The starting design was a nanobody set against a helical face and the neighbouring strands of nuclear transport factor 2 from Ustilaginomycotina. Computation supplied every structure and outcome described here; nothing was measured experimentally.

Target sequence: MEQVAQQFTDFYYSTFDADRSQLGSLYRPHSMLTFEGSQIQGAQGIVEKLVSLPFQKVQHKVDTRDAQPTGDGQSLVVLVTGMLLVDDGQNPLKFSQSFTLVPEGGSFYVFNDIFRLNYG

Starting nanobody, numbered sequentially rather than by an antibody scheme: DVQLVESGGGLVQAGGSLRLSCAASGFTFSTNNMYWGRQAPGKGREWVSGISMTGGRTAYASSVKGRFTISRDNAKNTLYLQMNNLKPEDTALYYCVKPKGFVLLDGIPSDEFLYWGQGTQVTVSS

Here is the predicted structure of the unmutated complex.
Amino acid sequence: MEQVAQQFTDFYYSTFDADRSQLGSLYRPHSMLTFEGSQIQGAQGIVEKLVSLPFQKVQHKVDTRDAQPTGDGQSLVVLVTGMLLVDDGQNPLKFSQSFTLVPEGGSFYVFNDIFRLNYG
Amino acid sequence: DVQLVESGGGLVQAGGSLRLSCAASGFTFSTNNMYWGRQAPGKGREWVSGISMTGGRTAYASSVKGRFTISRDNAKNTLYLQMNNLKPEDTALYYCVKPKGFVLLDGIPSDEFLYWGQGTQVTVSS
């Protein structure tokens, strides 16, 4: 369970920071992203939202990661807190992000994705 | 488009060694776990080894552990498999494998969630 969460967040943030247009395969038509209160459903809309974010460079740093089983016990909820830097900025932004990961054919997909910047 | 091009196969006597390479393109190589799979004649595809995006973690099928070493060079977008002490049962078409999304390092996902290369033949004679 913790190994799944660690491997997933390593993949997610590395891919996000390198080329977030590649994240579409993580989502399904019924997946939902809430990004700073804006709700988007479906893989295409979610990727369009992430690509449209107003920065060219980003780097995530995970500070904490927690994981618990959910649903019938085969799915995971993952809570991440951390910091991100955009466009070589000097001040990191604090964030929290929650993922619900559902197993599918030996793979996992993101069912729910909730992202918030944490204002102090 | 994802492209995976394997090379380095050939005919070798039992006990010998080969090094396979996989040239990858069409995706961000350095952010993906990568895998080697194989298919022996008349058998299904078998997971052989996986390596994390940084190379810091590796996993092996029990049948090859201690004999095969997976590695990667992210600057060259290349995956490697060093095969030592080869046995006739290692005879197979060897594939470079990229997941379509997120897959655990030691997971065995369904083929529908994987990109497979064309393969390189390894034949181990007695």

CDR3 made most of the contacts. Its F102 and L104 lay against a largely hydrophobic patch formed by the target's V4, Q7, F8, F11 and F108, while P109, S110 and F113 met the target's turn from E104 to G106. In CDR1, T31 rested on the target's S14 and T15, and in CDR2, M53 covered the target's D10 and F11. Each mutant was compared with the incumbent, the best design up to that point.

The first mutant swapped T to H at position 31, N to Y at 32 and F to V at 113. T31 had rested on the target's helix, N32 had grazed its F11, and F113 had covered its E104 and G105. The modelled interface deteriorated, and no reliable placement emerged. Crowding in CDR1 or lost surface at 113 could each have contributed.

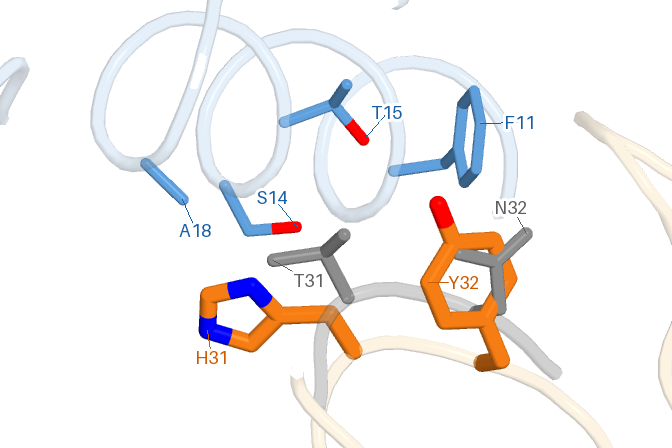
T to H at 31 and N to Y at 32 near the target's F11, S14 and T15, with old side chains gray, new ones orange and target residues blue. Throughout, dashed lines are the polar contacts of just the one model drawn; the text counts only contacts that most of the models share.

The next swaps were G to P at position 101, F to Y at 102 and F to L at 113. G101 had brushed the target's F11, S25 and L26, F102 had packed against its Q7, F8, F11 and F108, and F113 had lain on the turn. This mutant ranked worse, with an uncertain pose. Proline restricts the backbone and tyrosine adds a hydroxyl that is costly to bury, but neither effect was isolated.

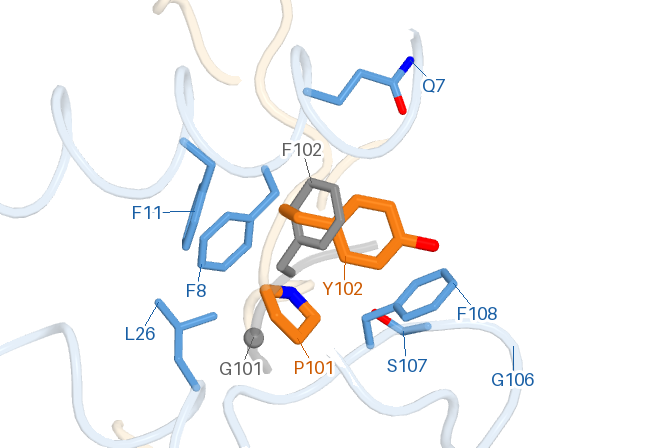
F to Y at 102 and G to P at 101 beside the target's F8, F11, L26 and F108.

I to N at position 108 changed a residue that had only skimmed the target's G106. The modelled interface improved, and N108 entered the incumbent. The asparagine made no lasting target contact, so the contacts did not explain the gain; a polar group may simply suit an exposed site.

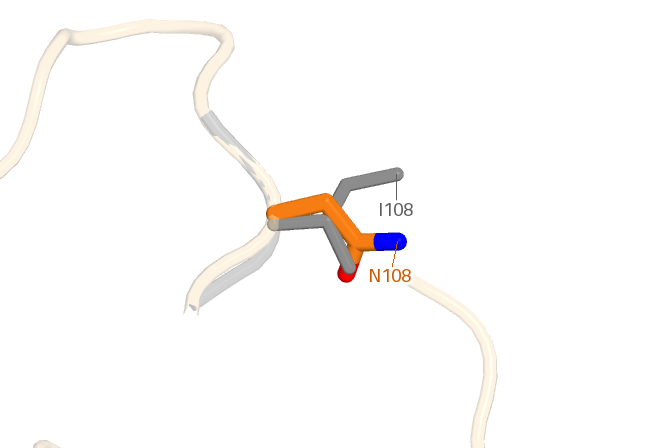
I to N at 108, with no target residue near enough to draw.

L to F at position 104 replaced a leucine nestled against the target's V4 and Q7. The mutant ranked far worse and could not be placed with confidence. Both residues are hydrophobic, so the likely issue was shape, with a rigid ring fitting poorly where a branched chain had sat.

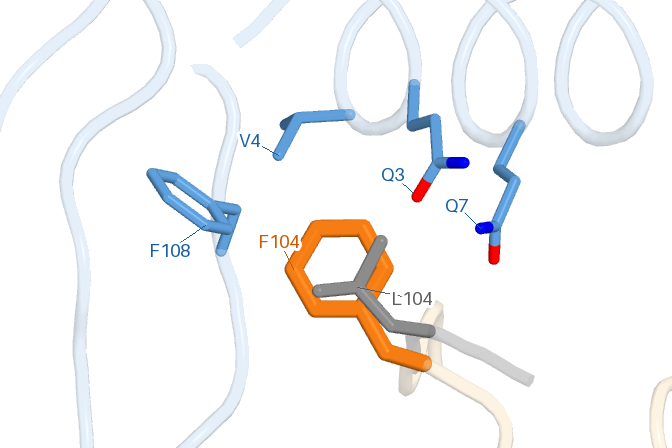
L to F at 104 beside the target's V4, Q7 and F108.

S to E at position 110 altered a residue whose backbone was hydrogen-bonded to that of the target's G105. This mutant ranked better and became the incumbent. E110 kept the bond and also packed on that glycine, suggesting that its longer side chain added useful surface. No salt bridge appeared.

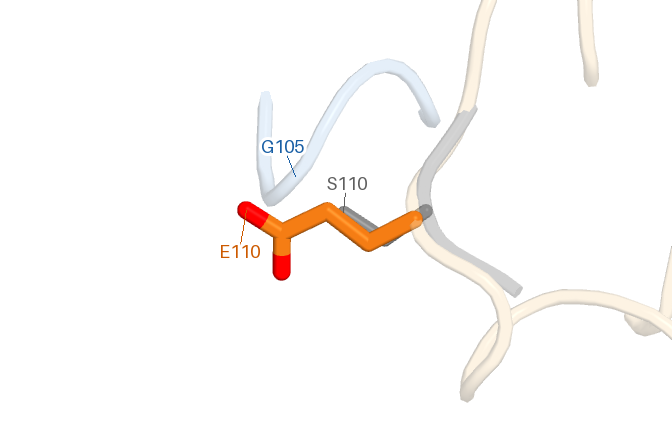
S to E at 110 next to the target's G105.

P to H at position 109 removed a proline resting on the target's G106. The modelled interface deteriorated sharply. H109 still packed there and even hydrogen-bonded to the G106 backbone, but elsewhere K100 lost its backbone bond to the target's S25, F102 its backbone bond to the target's F108, and F113 its contact with the target's S107. Making room for the larger ring probably shifted the loop.

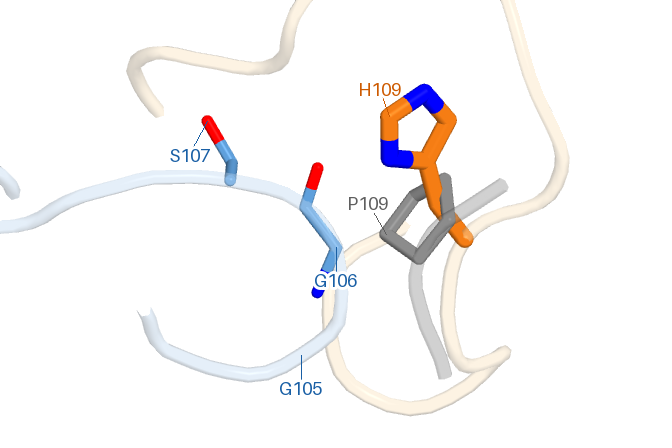
P to H at 109 by the target's G105, G106 and S107.

Another mutant combined F to Y at position 102, L to Y at 104 and L to Q at 105. F102 and L104 had shared the hydrophobic patch, and the L105 backbone had bonded to the target's Q7. It ranked far worse, without a dependable pose. Together the swaps may have made this stretch too bulky and polar.

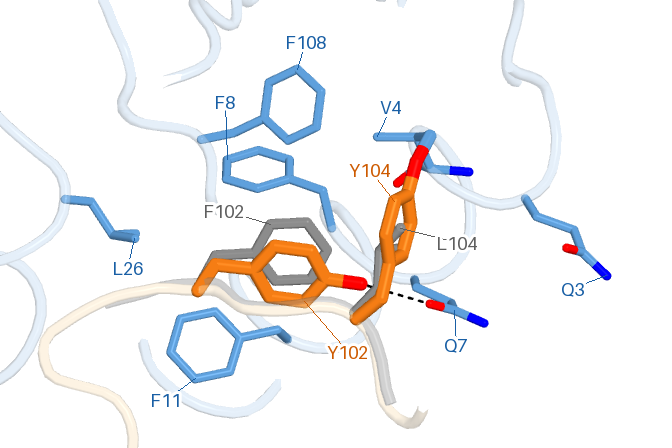
F to Y at 102 and L to Y at 104 near the target's V4, Q7, F8 and F108.

The same contacts were in play with F to L at position 102, L to F at 104 and L to Q at 105. A large deterioration followed, and the pose was unresolved. The phenylalanine at 104 had already been costly alone and might have sufficed to cause this.

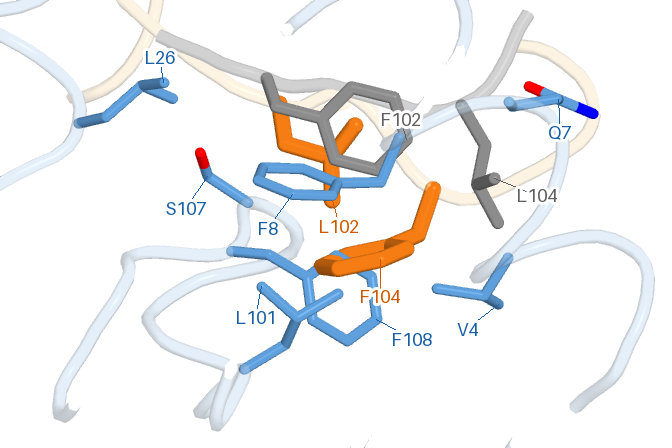
F to L at 102 and L to F at 104, overlaid on the earlier design's pose near the target's V4, F8 and F108.

T to Y at position 28 enlarged a CDR1 residue in faint contact with the target's A18, D19 and Q22. The mutant ranked worse. Y28 packed against those same residues, so the contacts offered no explanation, and more contact did not mean a better predicted fit.

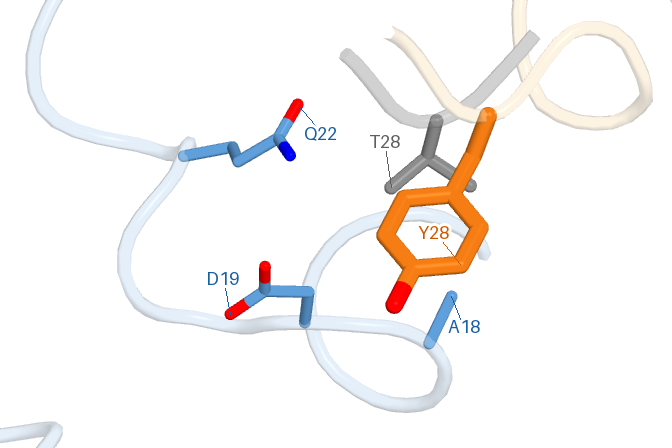
T to Y at 28 facing the target's A18, D19 and Q22.

F to Y at position 102 came next with L to V at 104 and N to R at 108. F102 and L104 had sat on the hydrophobic patch, while N108 had no regular partner. The modelled interface deteriorated greatly, leaving no trustworthy pose. Valine may have been too short to replace leucine, though the other swaps clouded that reading.

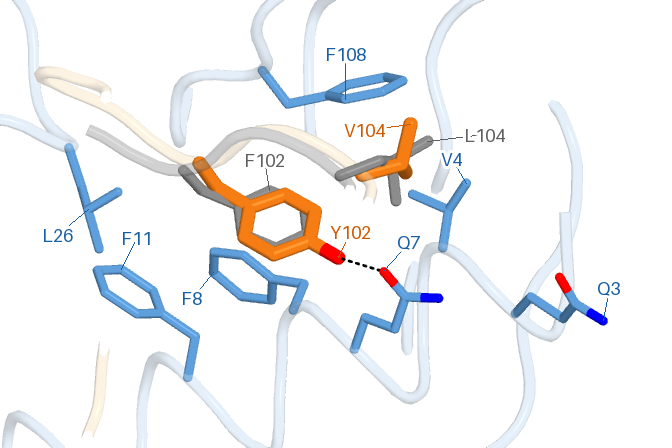
F to Y at 102 and L to V at 104 beside the target's V4, Q7, F8 and F108.

T to S at position 31 was joined by F to Y at 102 and V to R at 103. T31 had hydrogen-bonded to the target's T15, F102 had occupied the patch, and V103 had leaned on the target's S107. The result ranked far worse, its placement uncertain. A hydroxyl and a long charged side chain beside the patch were plausible, unseparated causes.

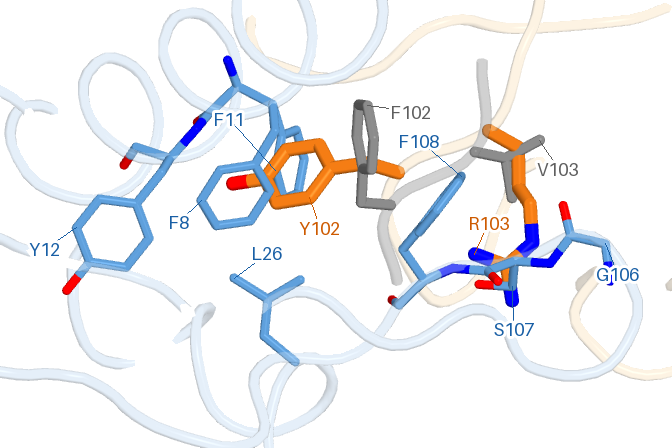
F to Y at 102 and V to R at 103, overlaid on the earlier design's pose near the target's F8, F11 and S107.

T to K at position 28 changed the threonine that skirted the target's A18, D19 and Q22. The modelled interface deteriorated. K28 formed a salt bridge with the target's D19, but T31 slipped off the target's S14 and F113 off its S107. An exposed ion pair often earns little, and this larger side chain may have unsettled the neighbouring fit.

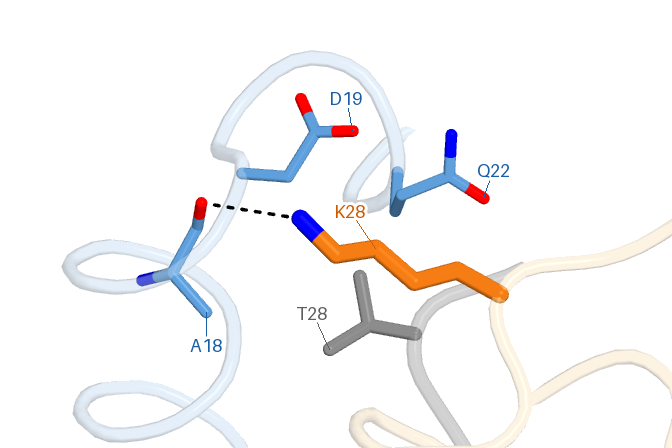
T to K at 28 near the target's A18, D19 and Q22.

F to V at position 102 shrank the residue that packed on the target's Q7, F8, F11 and F108 and made backbone bonds to its S107 and F108. On its own, this swap ranked far worse and yielded no convincing pose. In this version of the loop, valine presumably could not make up for the ring's packing.

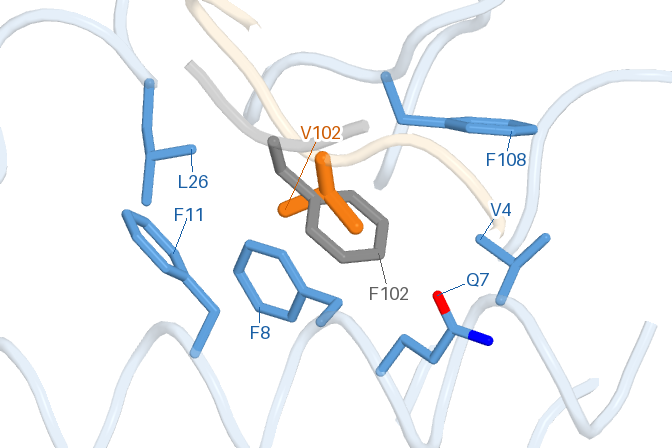
F to V at 102 among the target's Q7, F8, F11 and F108.

T to V at position 28 and K to R at 100 were then combined with F to V at 102. T28 had lain near the target's D19, the K100 backbone had bonded to its S25, and F102 had filled the patch. The modelled interface deteriorated steeply, again with no settled pose. The added swaps evidently did not offset the smaller residue at 102.

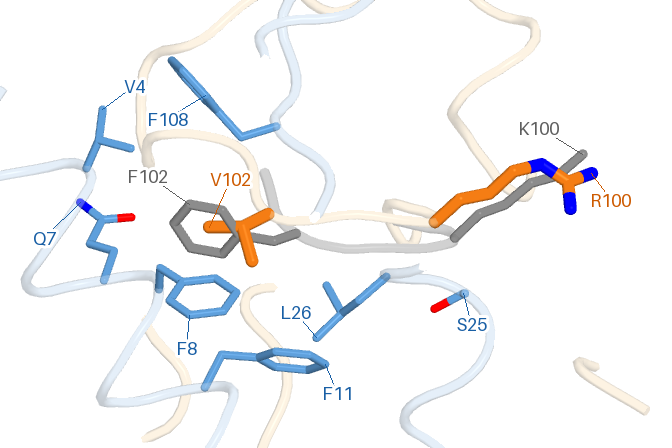
F to V at 102 and K to R at 100 near the target's F8, F11 and S25.

The following mutant carried T to N at position 31, E to P at 110 and F to L at 113. T31 had engaged the target's S14 and T15, E110 its G105, and F113 its E104, G105 and S107. It ranked far worse. N31 only brushed the helix, L113 lost steady contact, and P110 still packed on the target's G105 but lacked the backbone bond, probably because proline has no amide hydrogen. K100 also released the target's S25, and F102 its F108, suggesting a broad loosening.

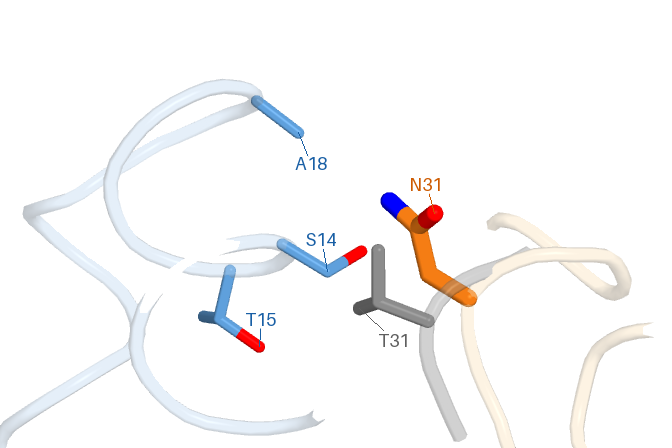
T to N at 31 beside the target's S14, T15 and A18.

F to Y at position 27 accompanied L to Y at 104 and L to G at 105. F27 had grazed the target's Q22, L104 had packed on its V4, Q7 and F108, and the L105 backbone had bonded to its Q7. The ranking was far worse and the pose unreliable. A ring at 104 was again a suspect, as was the flexibility that glycine brings.

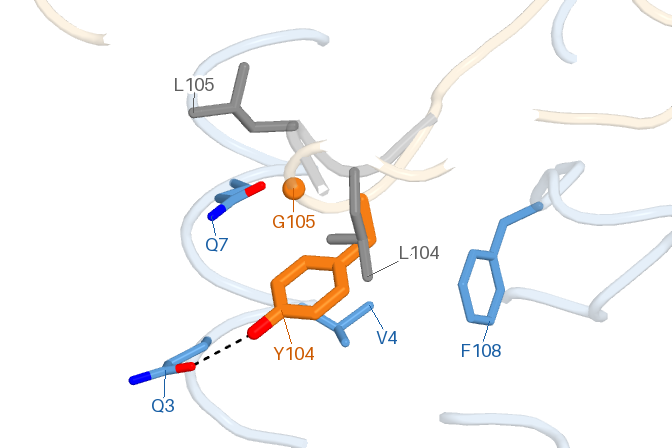
L to Y at 104 and L to G at 105 near the target's V4, Q7 and F108.

V to G at position 103, P to S at 109 and F to Y at 113 changed residues that had rested, respectively, on the target's S107, on its G106, and across its E104, G105 and S107. The modelled interface improved, and all three swaps passed into the incumbent. G103 and S109 touched the target only lightly, Y113 kept the packing on the target's E104 and G105, and F102 lost its backbone bond to the target's F108. Thinner contacts did not explain the gain, though the loop may have been freer to settle.

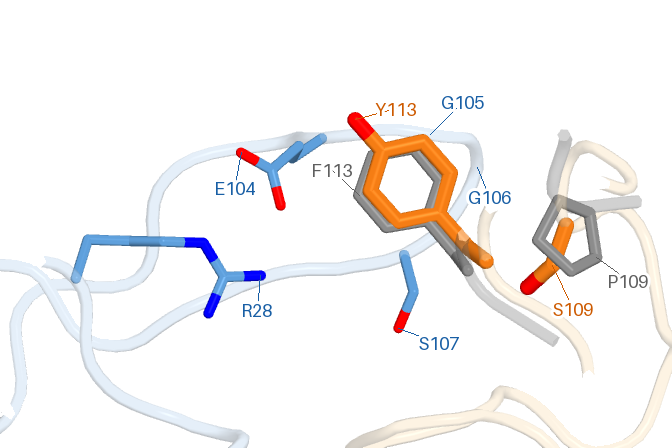
F to Y at 113 and P to S at 109 along the target's E104, G105, G106 and S107.

T to S at position 31 was combined with F to V at 102 and S to T at 109. T31 had bonded to the target's T15, F102 had occupied the patch, and S109 had skimmed the turn. This mutant ranked better and took over as the incumbent. S31 hydrogen-bonded to both the side chain and backbone of the target's S14, T28 gained packing on its A18 and a backbone bond to its Q22, and M53 reached its S14. V102 kept the target's Q7, F8 and S107 as partners, while T109 remained peripheral. Valine had been costly alone, so the remodelled loop or the closer CDR1 fit probably accommodated it, though no single swap could be credited.

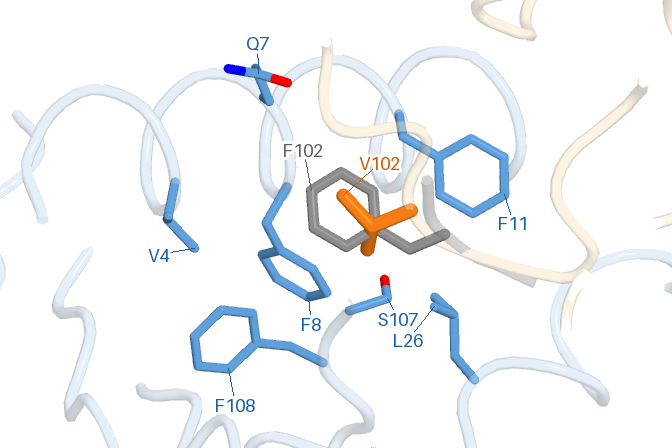
F to V at 102 among the target's Q7, F8, F11 and S107.

That mutant was the best overall, ranking far better than the start with a confidently predicted interface. It carried S31, V102, G103, N108, T109, E110 and Y113.

Final sequence: DVQLVESGGGLVQAGGSLRLSCAASGFTFSSNNMYWGRQAPGKGREWVSGISMTGGRTAYASSVKGRFTISRDNAKNTLYLQMNNLKPEDTALYYCVKPKGVGLLDGNTEDEYLYWGQGTQVTVSS

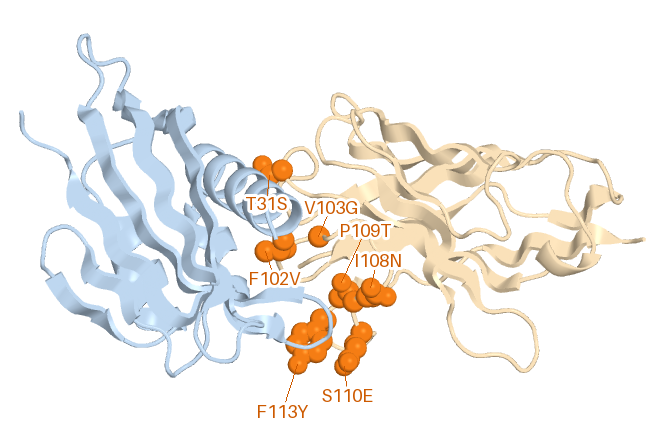
The final complex, with the target pale blue, the binder pale orange and side chains that differ from the start as orange spheres.

For this target, the predictions favored nonpolar binder residues on the patch around its V4, Q7, F8 and F108: leucine at 104, and phenylalanine at 102, with valine succeeding only alongside other swaps. The best design kept backbone hydrogen bonds from binder positions 100, 102, 105 and 110 to the target's S25, S107, Q7 and G105, respectively. Along the target's helix, the predictions favored small hydroxyl-bearing residues at 28 and 31, with M53 retained beside them. Near the target's turn, they favored a polar residue at 108, a compact one at 109, glutamate at 110 and an aromatic ring at 113. They disfavored a ring at 104, histidine at 109 and large side chains at 28, even those that added a contact. Tyrosine at 102 and proline at 101 or 110 also looked unpromising, although they appeared only in combinations.